Side-chain replacements in a minibinder against a cupin

The target is a cupin from Actinomycetes, possibly one domain of the full protein.

Target sequence: MPIHSKSFEEPDERRSPEKTTVDVVKLPGASVARITFQPGWRWSECIRPVVGGESCQVRHVGTLISGEMEVVHDDGAKAHVTRGIAYVIEPGHDAWVVGDEPVVGLEFESQAAETYAKG

Starting binder sequence: SNYEGWTADEMAEQMRRFVERNGIDQSVFDYMKRLYDEYKRTGDPAVKERMREALEFLSLFFN

Folding the sequences together gives this model.
């Protein structure tokens, strides 16, 4: 079947660290995440306590559909991301929600999930 | 959930492989190693659960 779809209301994975919801939908050859950050969210405060590390090591490819964020890379580069902006954020960064509106973003991963990975 | 029922040894080794395979900064594994060492010293199931949560969350974004 050449068309596959799934609602973010029935995600394959859901995780909710502090001020965060990540909903992952897994499709053949791709994963799509809807990520929601509440006001006051900062990676180093809300996610680092879960995963450790000096900065976020995820490469993000996505776009915001609402809200505003600041991103700072370990090398000092900065970006302000708002609704309608597409981004690639390289590993090694911190980020935080700006203002009082939640951030909602969609992030895309074209690599197939390894269903047989055992570690 | 992912990694439910895994031993601390299995989870630490999985994180080591995960960090290596994906080129993740060593400080992420250093954190897992600190949790592992604390679990081995204390047997505290809350620490083991934190190991599982770290792996589970990162597995959303890496293979």
């Amino acid at each position: 079947m050449p068309i596959h779809s799934k609602s973010f209301e029935e995600p394959d994975e859901r995780r909710s660290p502090e001020k965060t919801t990540v909903d992952v939908v897994k499709l053949p050859g791709a994963s799509v995440a809807r990520i929601t950050f509440q006001p006051g969210w900062r990676w180093s405060e809300c996610i680092r306590p879960v995963v450790g590390g000096e900065s976020c090591q995820v490469r993000h490819v996505g776009t915001l559909i609402s809200g505003e964020m600041e991103v700072v890379h370990d090398d000092g580069a900065k970006a302000h991301v708002t609704r309608g902006i597409a981004y690639v954020i390289e590993p090694g960064h911190d980020a935080w929600v700006v203002g009082d509106e939640p951030v909602v973003g969609l992030e895309f991963e074209s690599q197939a999930a390894e269903t047989y990975a055992k570690g | 959930s992912n990694y439910e029922g895994w031993t601390a040894d299995e989870m630490a080794e999985q994180m080591r492989r995960f960090v290596e395979r994906n080129g993740i900064d060593q400080s992420v594994f250093d954190y897992m190693k600190r949790l592992y060492d604390e679990y081995k010293r204390t047997g505290d199931p809350a620490v083991k659960e934190r190991m599982r949560e770290a792996l589970e969350f990162l597995s959303l974004f890496f293979n």

All structures, and the effects of all sequence changes, are computed rather than measured.

The F57V replacement reduces predicted affinity relative to the starting binder, the first reference. In binder helix 3, F57 lies against target R15, P17, V22, I47 and V51. With valine, the complex cannot be modelled reliably. A short branched side chain probably cannot span this largely nonpolar patch as the ring does.

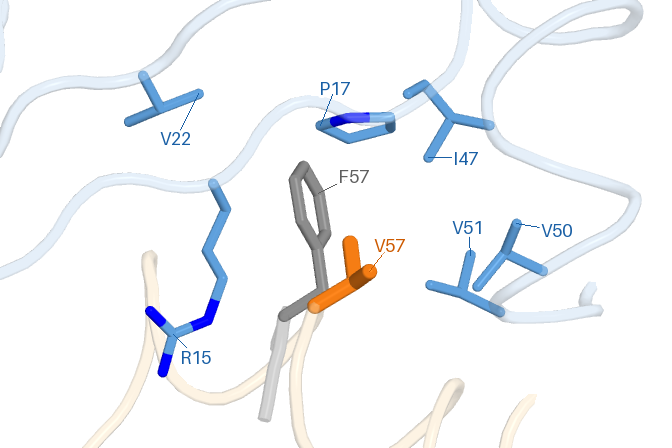
F57V beside target R15, P17, V22, I47 and V51, with the old side chain gray, the new one orange and target residues blue. Here and below, any dashes link polar atoms that lie close in one sampled model; a bond that most other predictions lack is treated as absent in the text.

Introducing K48L increases predicted affinity, and this variant becomes the reference. Neither lysine nor leucine at this helix 3 position makes a lasting contact with the target, so the interface does not explain the gain.

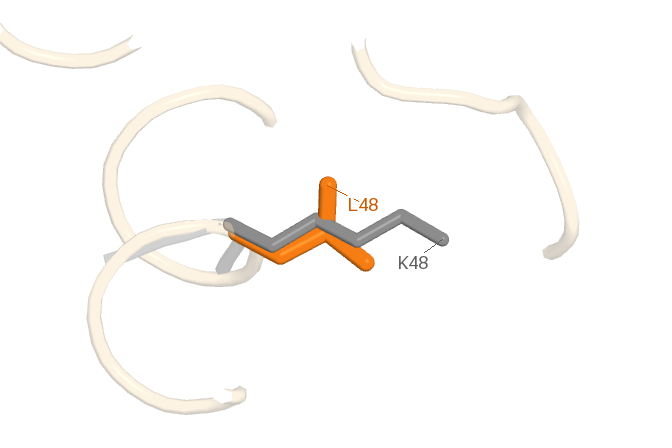
K48L, with no target residue near enough to draw.

The thing to know about F57V, now on the K48L background, is that it greatly weakens the predicted interaction. Again no dependable complex emerges once the ring is taken from the patch around target P17, I47 and V51. K48L stays and F57 is retained.

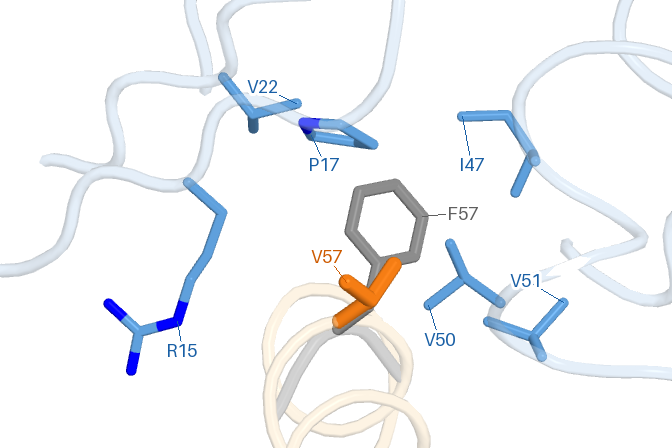
F57V with target R15, P17, V22, I47 and V51.

With E56W included, the binder is expected to underperform the reference. E56, in binder helix 3, forms a salt bridge with target R15. Tryptophan still rests against that arginine and adds a backbone hydrogen bond, but cannot pair with its charge. Binder F57 and F61 also lose target V22, and binder L60 loses target V24, suggesting that the bulky ring unsettles the neighboring packing.

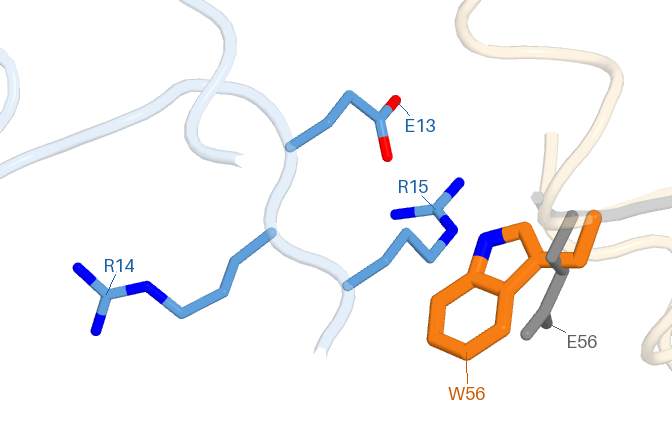
E56W with target E13, R14 and R15.

For F57S + F62K, predicted binding deteriorates sharply. Binder F57 gives up its broad nonpolar contact, and F62, in the binder's terminal loop, had rested on target V58. Polar side chains seem poorly suited to both sites, but the resulting complex is too uncertain to read, and the two effects cannot be separated.

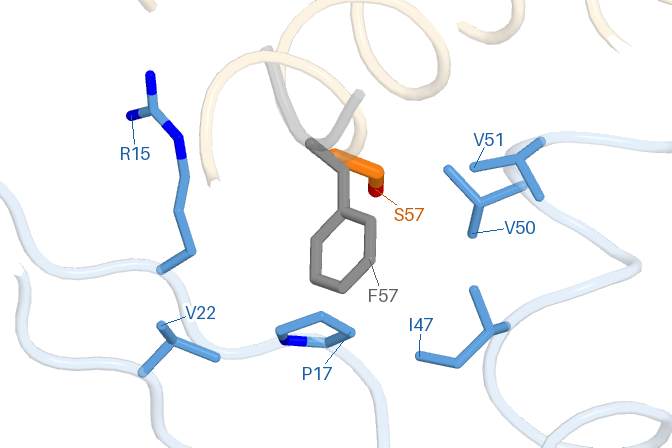
F57S with target R15, P17, V22, I47 and V51.

The D25N + E53L pair reduces predicted affinity. Binder loop residue D25 touches target Q57 and shares a backbone hydrogen bond with it; asparagine keeps the touch but loses the bond. Position 53, in binder helix 3, only grazes target V50 with either side chain. The lost bond is a plausible cause, though this variant does not isolate it.

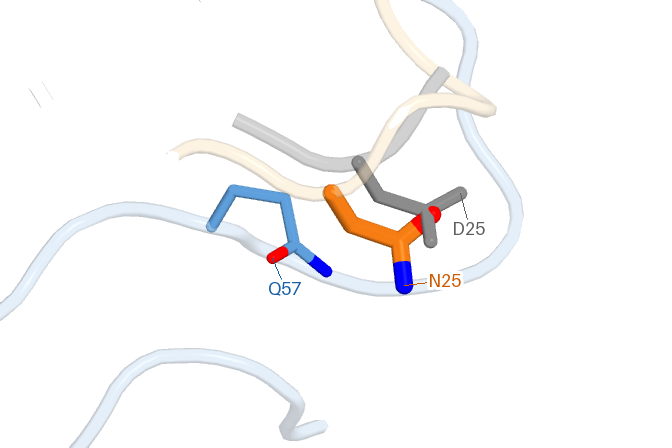
D25N with target Q57.

Introducing Y31F raises predicted affinity, and it joins K48L in the reference. In binder helix 2, Y31 donates a hydrogen bond to the backbone of target P49 and lies against target V51 and G52. Phenylalanine gives up the bond, keeps the packing and adds target V50. Nonpolar contact with these valines appears to be worth more than the hydroxyl.

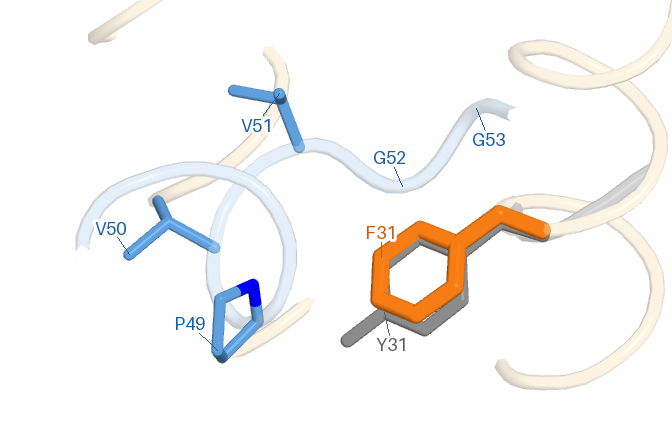
Y31F with target P49, V50, V51, G52 and G53.

Taken together, V28I + F31Y + V47I + F57Y weaken the predicted interaction. Binder I28, in helix 2, makes firmer contact with target Q57, while binder position 47 stays off the interface. Restoring Y31 gives up target V50, and binder Y57 keeps target P17, I47 and V51 but loses R15 and V22. Binder D25 also loses its backbone bond to target Q57. Undoing Y31F probably contributes, but the other shares are unknown.

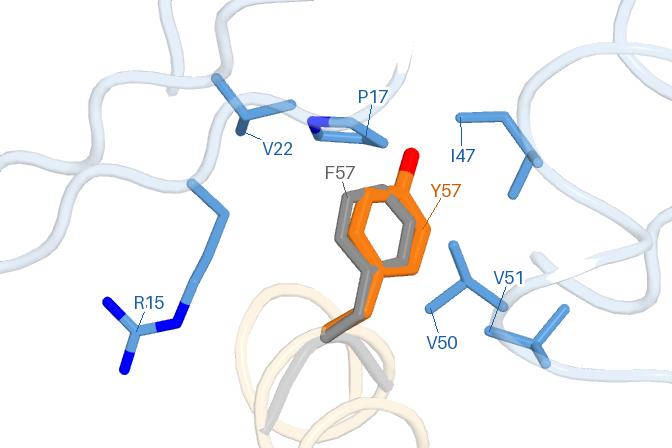
F57Y with target R15, P17, V22, I47 and V51.

With A54V included, the binder is expected to fall far short of the reference. A54, in binder helix 3, just brushes target V50 and V51, and the valine variant yields no trustworthy complex. The likely lesson is that a light contact can mark a tight space, with room for a methyl group and little more. Valine is also less favorable in a helix.

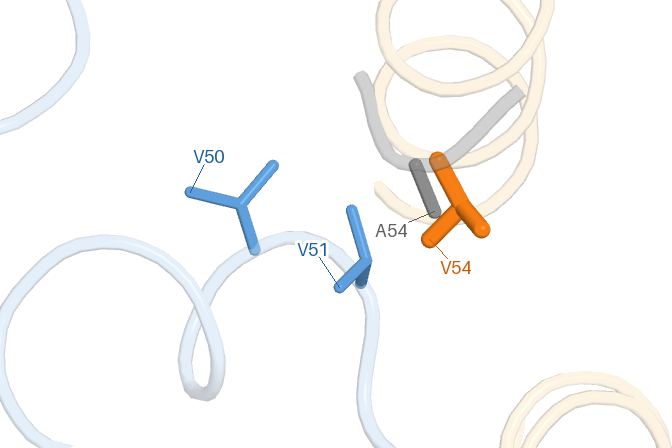
A54V with target V50 and V51.

For N2T + R50A + L58I + F61M, predicted binding deteriorates greatly. Binder N2 and R50 only skim target E13 and P49, respectively. In binder helix 3, L58 sits against target V51, and F61 against target I35 and V58. The variant has no reliable placement. Both of those sites remain hydrophobic, so shape may matter there, but no single replacement can be blamed.

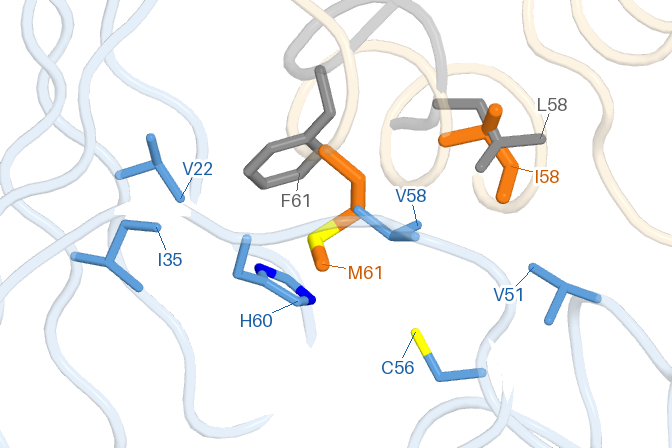
F61M + L58I with target V22, I35, V51 and V58.

The S1Q + F18M pair enhances predicted affinity, and both are carried forward. At the binder's N-terminus, S1 had no stable contact, whereas Q1 makes backbone hydrogen bonds with target E13 and R15. Position 18, in binder helix 1, stays off the interface, and binder F62 gains contact with target Q57. Anchoring the terminus may help, though F18M could be acting indirectly.

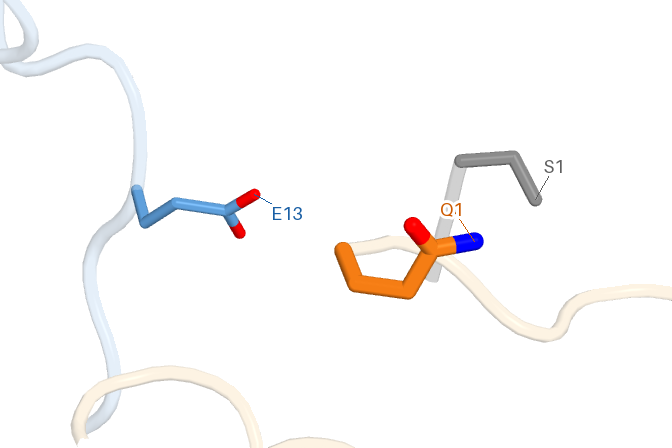
S1Q with target E13, the old binder laid onto the new pose.

Introducing F31G + R50S + E53R + F57H sharply decreases predicted affinity, leaving no credible model of the complex. Glycine removes the binder ring that covered target V50, V51 and G52, and histidine puts a smaller, more polar ring at binder position 57. Binder R50 and E53 had only marginal contacts. Losing both phenylalanines is the likeliest explanation, although neither change is isolated here.

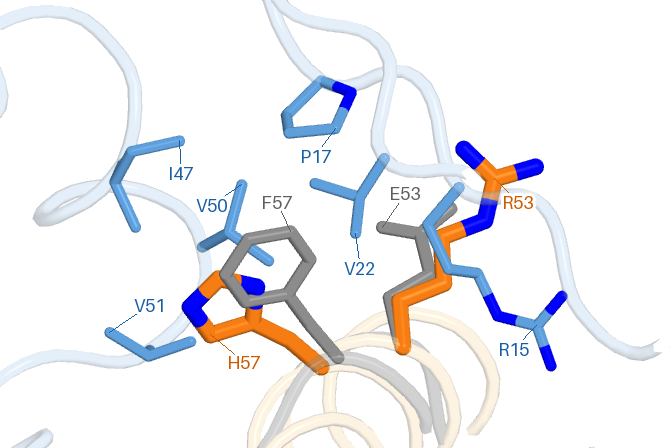
F57H + E53R with target R15, P17, V22, I47, V50 and V51, the variant laid onto the earlier design's pose.

The thing to know about S27N + L60P is that the pair greatly weakens the predicted interaction. In binder helix 2, S27 touches target G53 and E54 and hydrogen-bonds to the latter's backbone; asparagine keeps only the contact with E54. Binder L60 lies across target E13, R15, V22 and V24, while proline reaches just E13 and V24. Binder E56 trades its salt bridge with target R15 for a backbone bond, binder Q1 loses its bond to that arginine, and binder F57 loses target V22. These wider changes would fit proline distorting the end of helix 3.

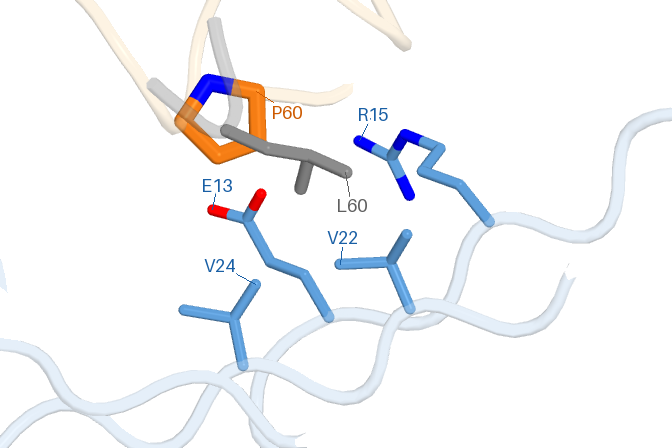
L60P with target E13, R15, V22 and V24.

With E56Q + L60A included, the binder is expected to trail the reference by a wide margin, and its position on the target becomes uncertain. Glutamine lacks the charge that paired with target R15, and alanine offers much less surface to target V22 and V24. Either loss could matter, and both affect the binder's hold around target R15.

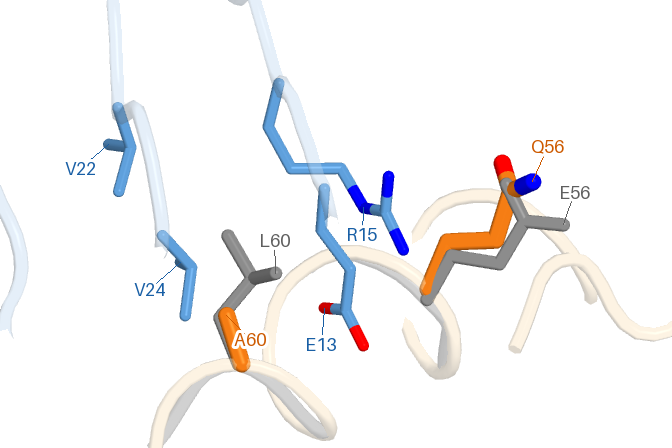
L60A + E56Q with target E13, R15, V22 and V24.

For A46K, predicted binding stays about the same, and the replacement is not kept. This binder helix 3 position makes no persistent target contact with either residue. Binder F62 loses its contact with target Q57, apparently at little cost.

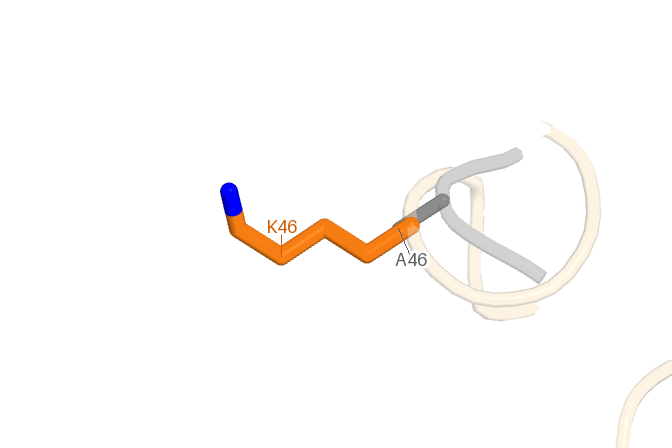
A46K, with no target residue close enough to show.

The A12L + Q14R + D25E + Q26E combination enhances predicted affinity and becomes the reference. Binder positions 12 and 14, in helix 1, and 26, in helix 2, remain off the interface. Binder E25 preserves the contact and backbone bond with target Q57, but brings its negative charge near target E54 and D74, while binder S27 loses target G53. These contacts do not account for the gain, and no replacement can be credited alone.

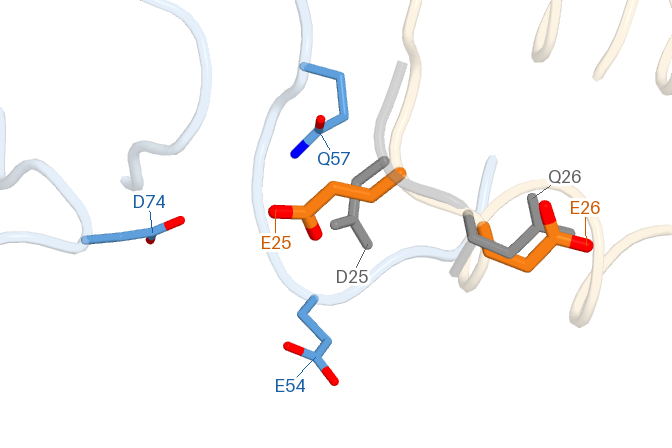
D25E + Q26E with target E54, Q57 and D74.

Introducing F62W greatly decreases predicted affinity. Tryptophan meets target Q57 and V58 just as phenylalanine does. Nearby, binder V28 gains contact with target Q57, while binder E25 loses its backbone bond to that residue and moves away from target D74. The larger ring may rearrange this corner of the interface, though the visible changes seem modest for so large a drop.

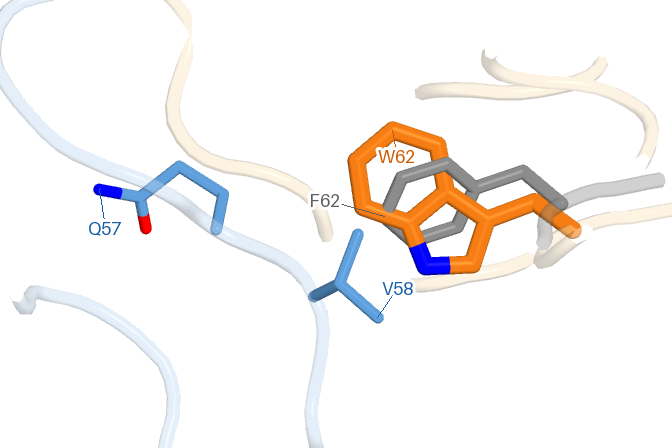
F62W with target Q57 and V58.

On its own, E53L leaves the predicted interaction essentially unchanged and is not adopted. Either side chain only grazes target V50, so added hydrophobicity has little to act on. This points to D25N as the costly half of the earlier pair, although the background has since changed.

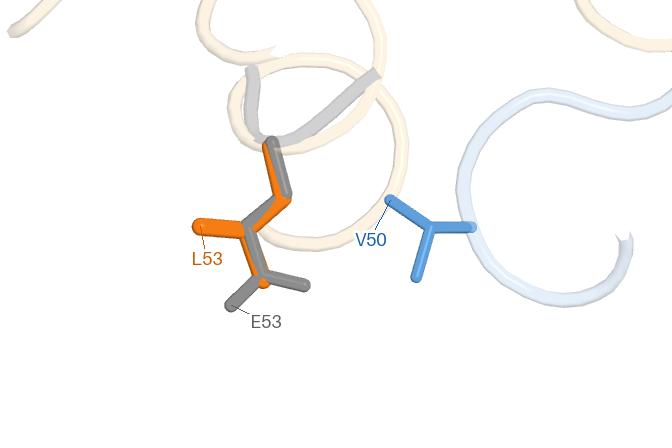
E53L with target V50.

The best design overall carries S1Q + A12L + Q14R + F18M + D25E + Q26E + Y31F + K48L. It is predicted to bind far better than the starting binder, and its interface is modelled with confidence.

Final binder sequence: QNYEGWTADEMLERMRRMVERNGIEESVFDFMKRLYDEYKRTGDPAVLERMREALEFLSLFFN

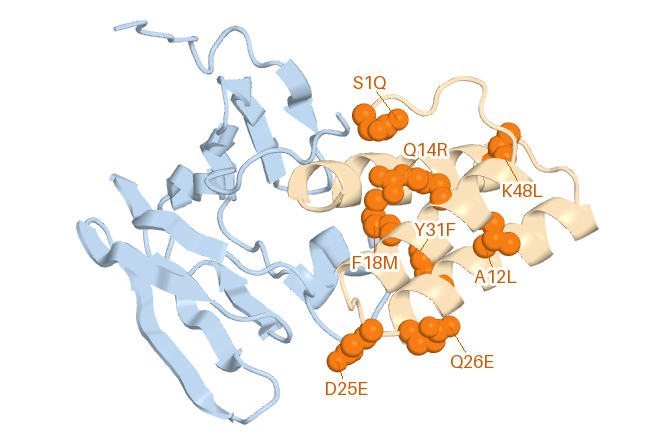
The whole final complex, with the target pale blue, the binder pale orange and side chains that differ from the start as orange spheres.

Against this target, the predictions favor a nonpolar core centered on binder F57, which covers target R15, P17, V22, I47 and V51. Around it, binder F31 suits target V50, V51 and G52 better than tyrosine does, and binder position 54 is best left small. Binder L58 against target V51, L60 across target V22 and V24, and F61 and F62 against target V58 complete the surface, though the evidence for L58, L60 and F61 comes only from combined replacements.

At the edges, the predictions favor an acidic binder residue 56 opposite target R15, a binder loop at position 25 that keeps its backbone bond to target Q57, and possibly Q1 bonded to target E13. They disfavor shrinking F57 or making it polar, valine at binder position 54, tryptophan at 56 or 62, and probably proline at 60. Binder positions 46 and 53 tolerate the replacements tried alone, while K48L shows that a predicted gain can come from outside the interface.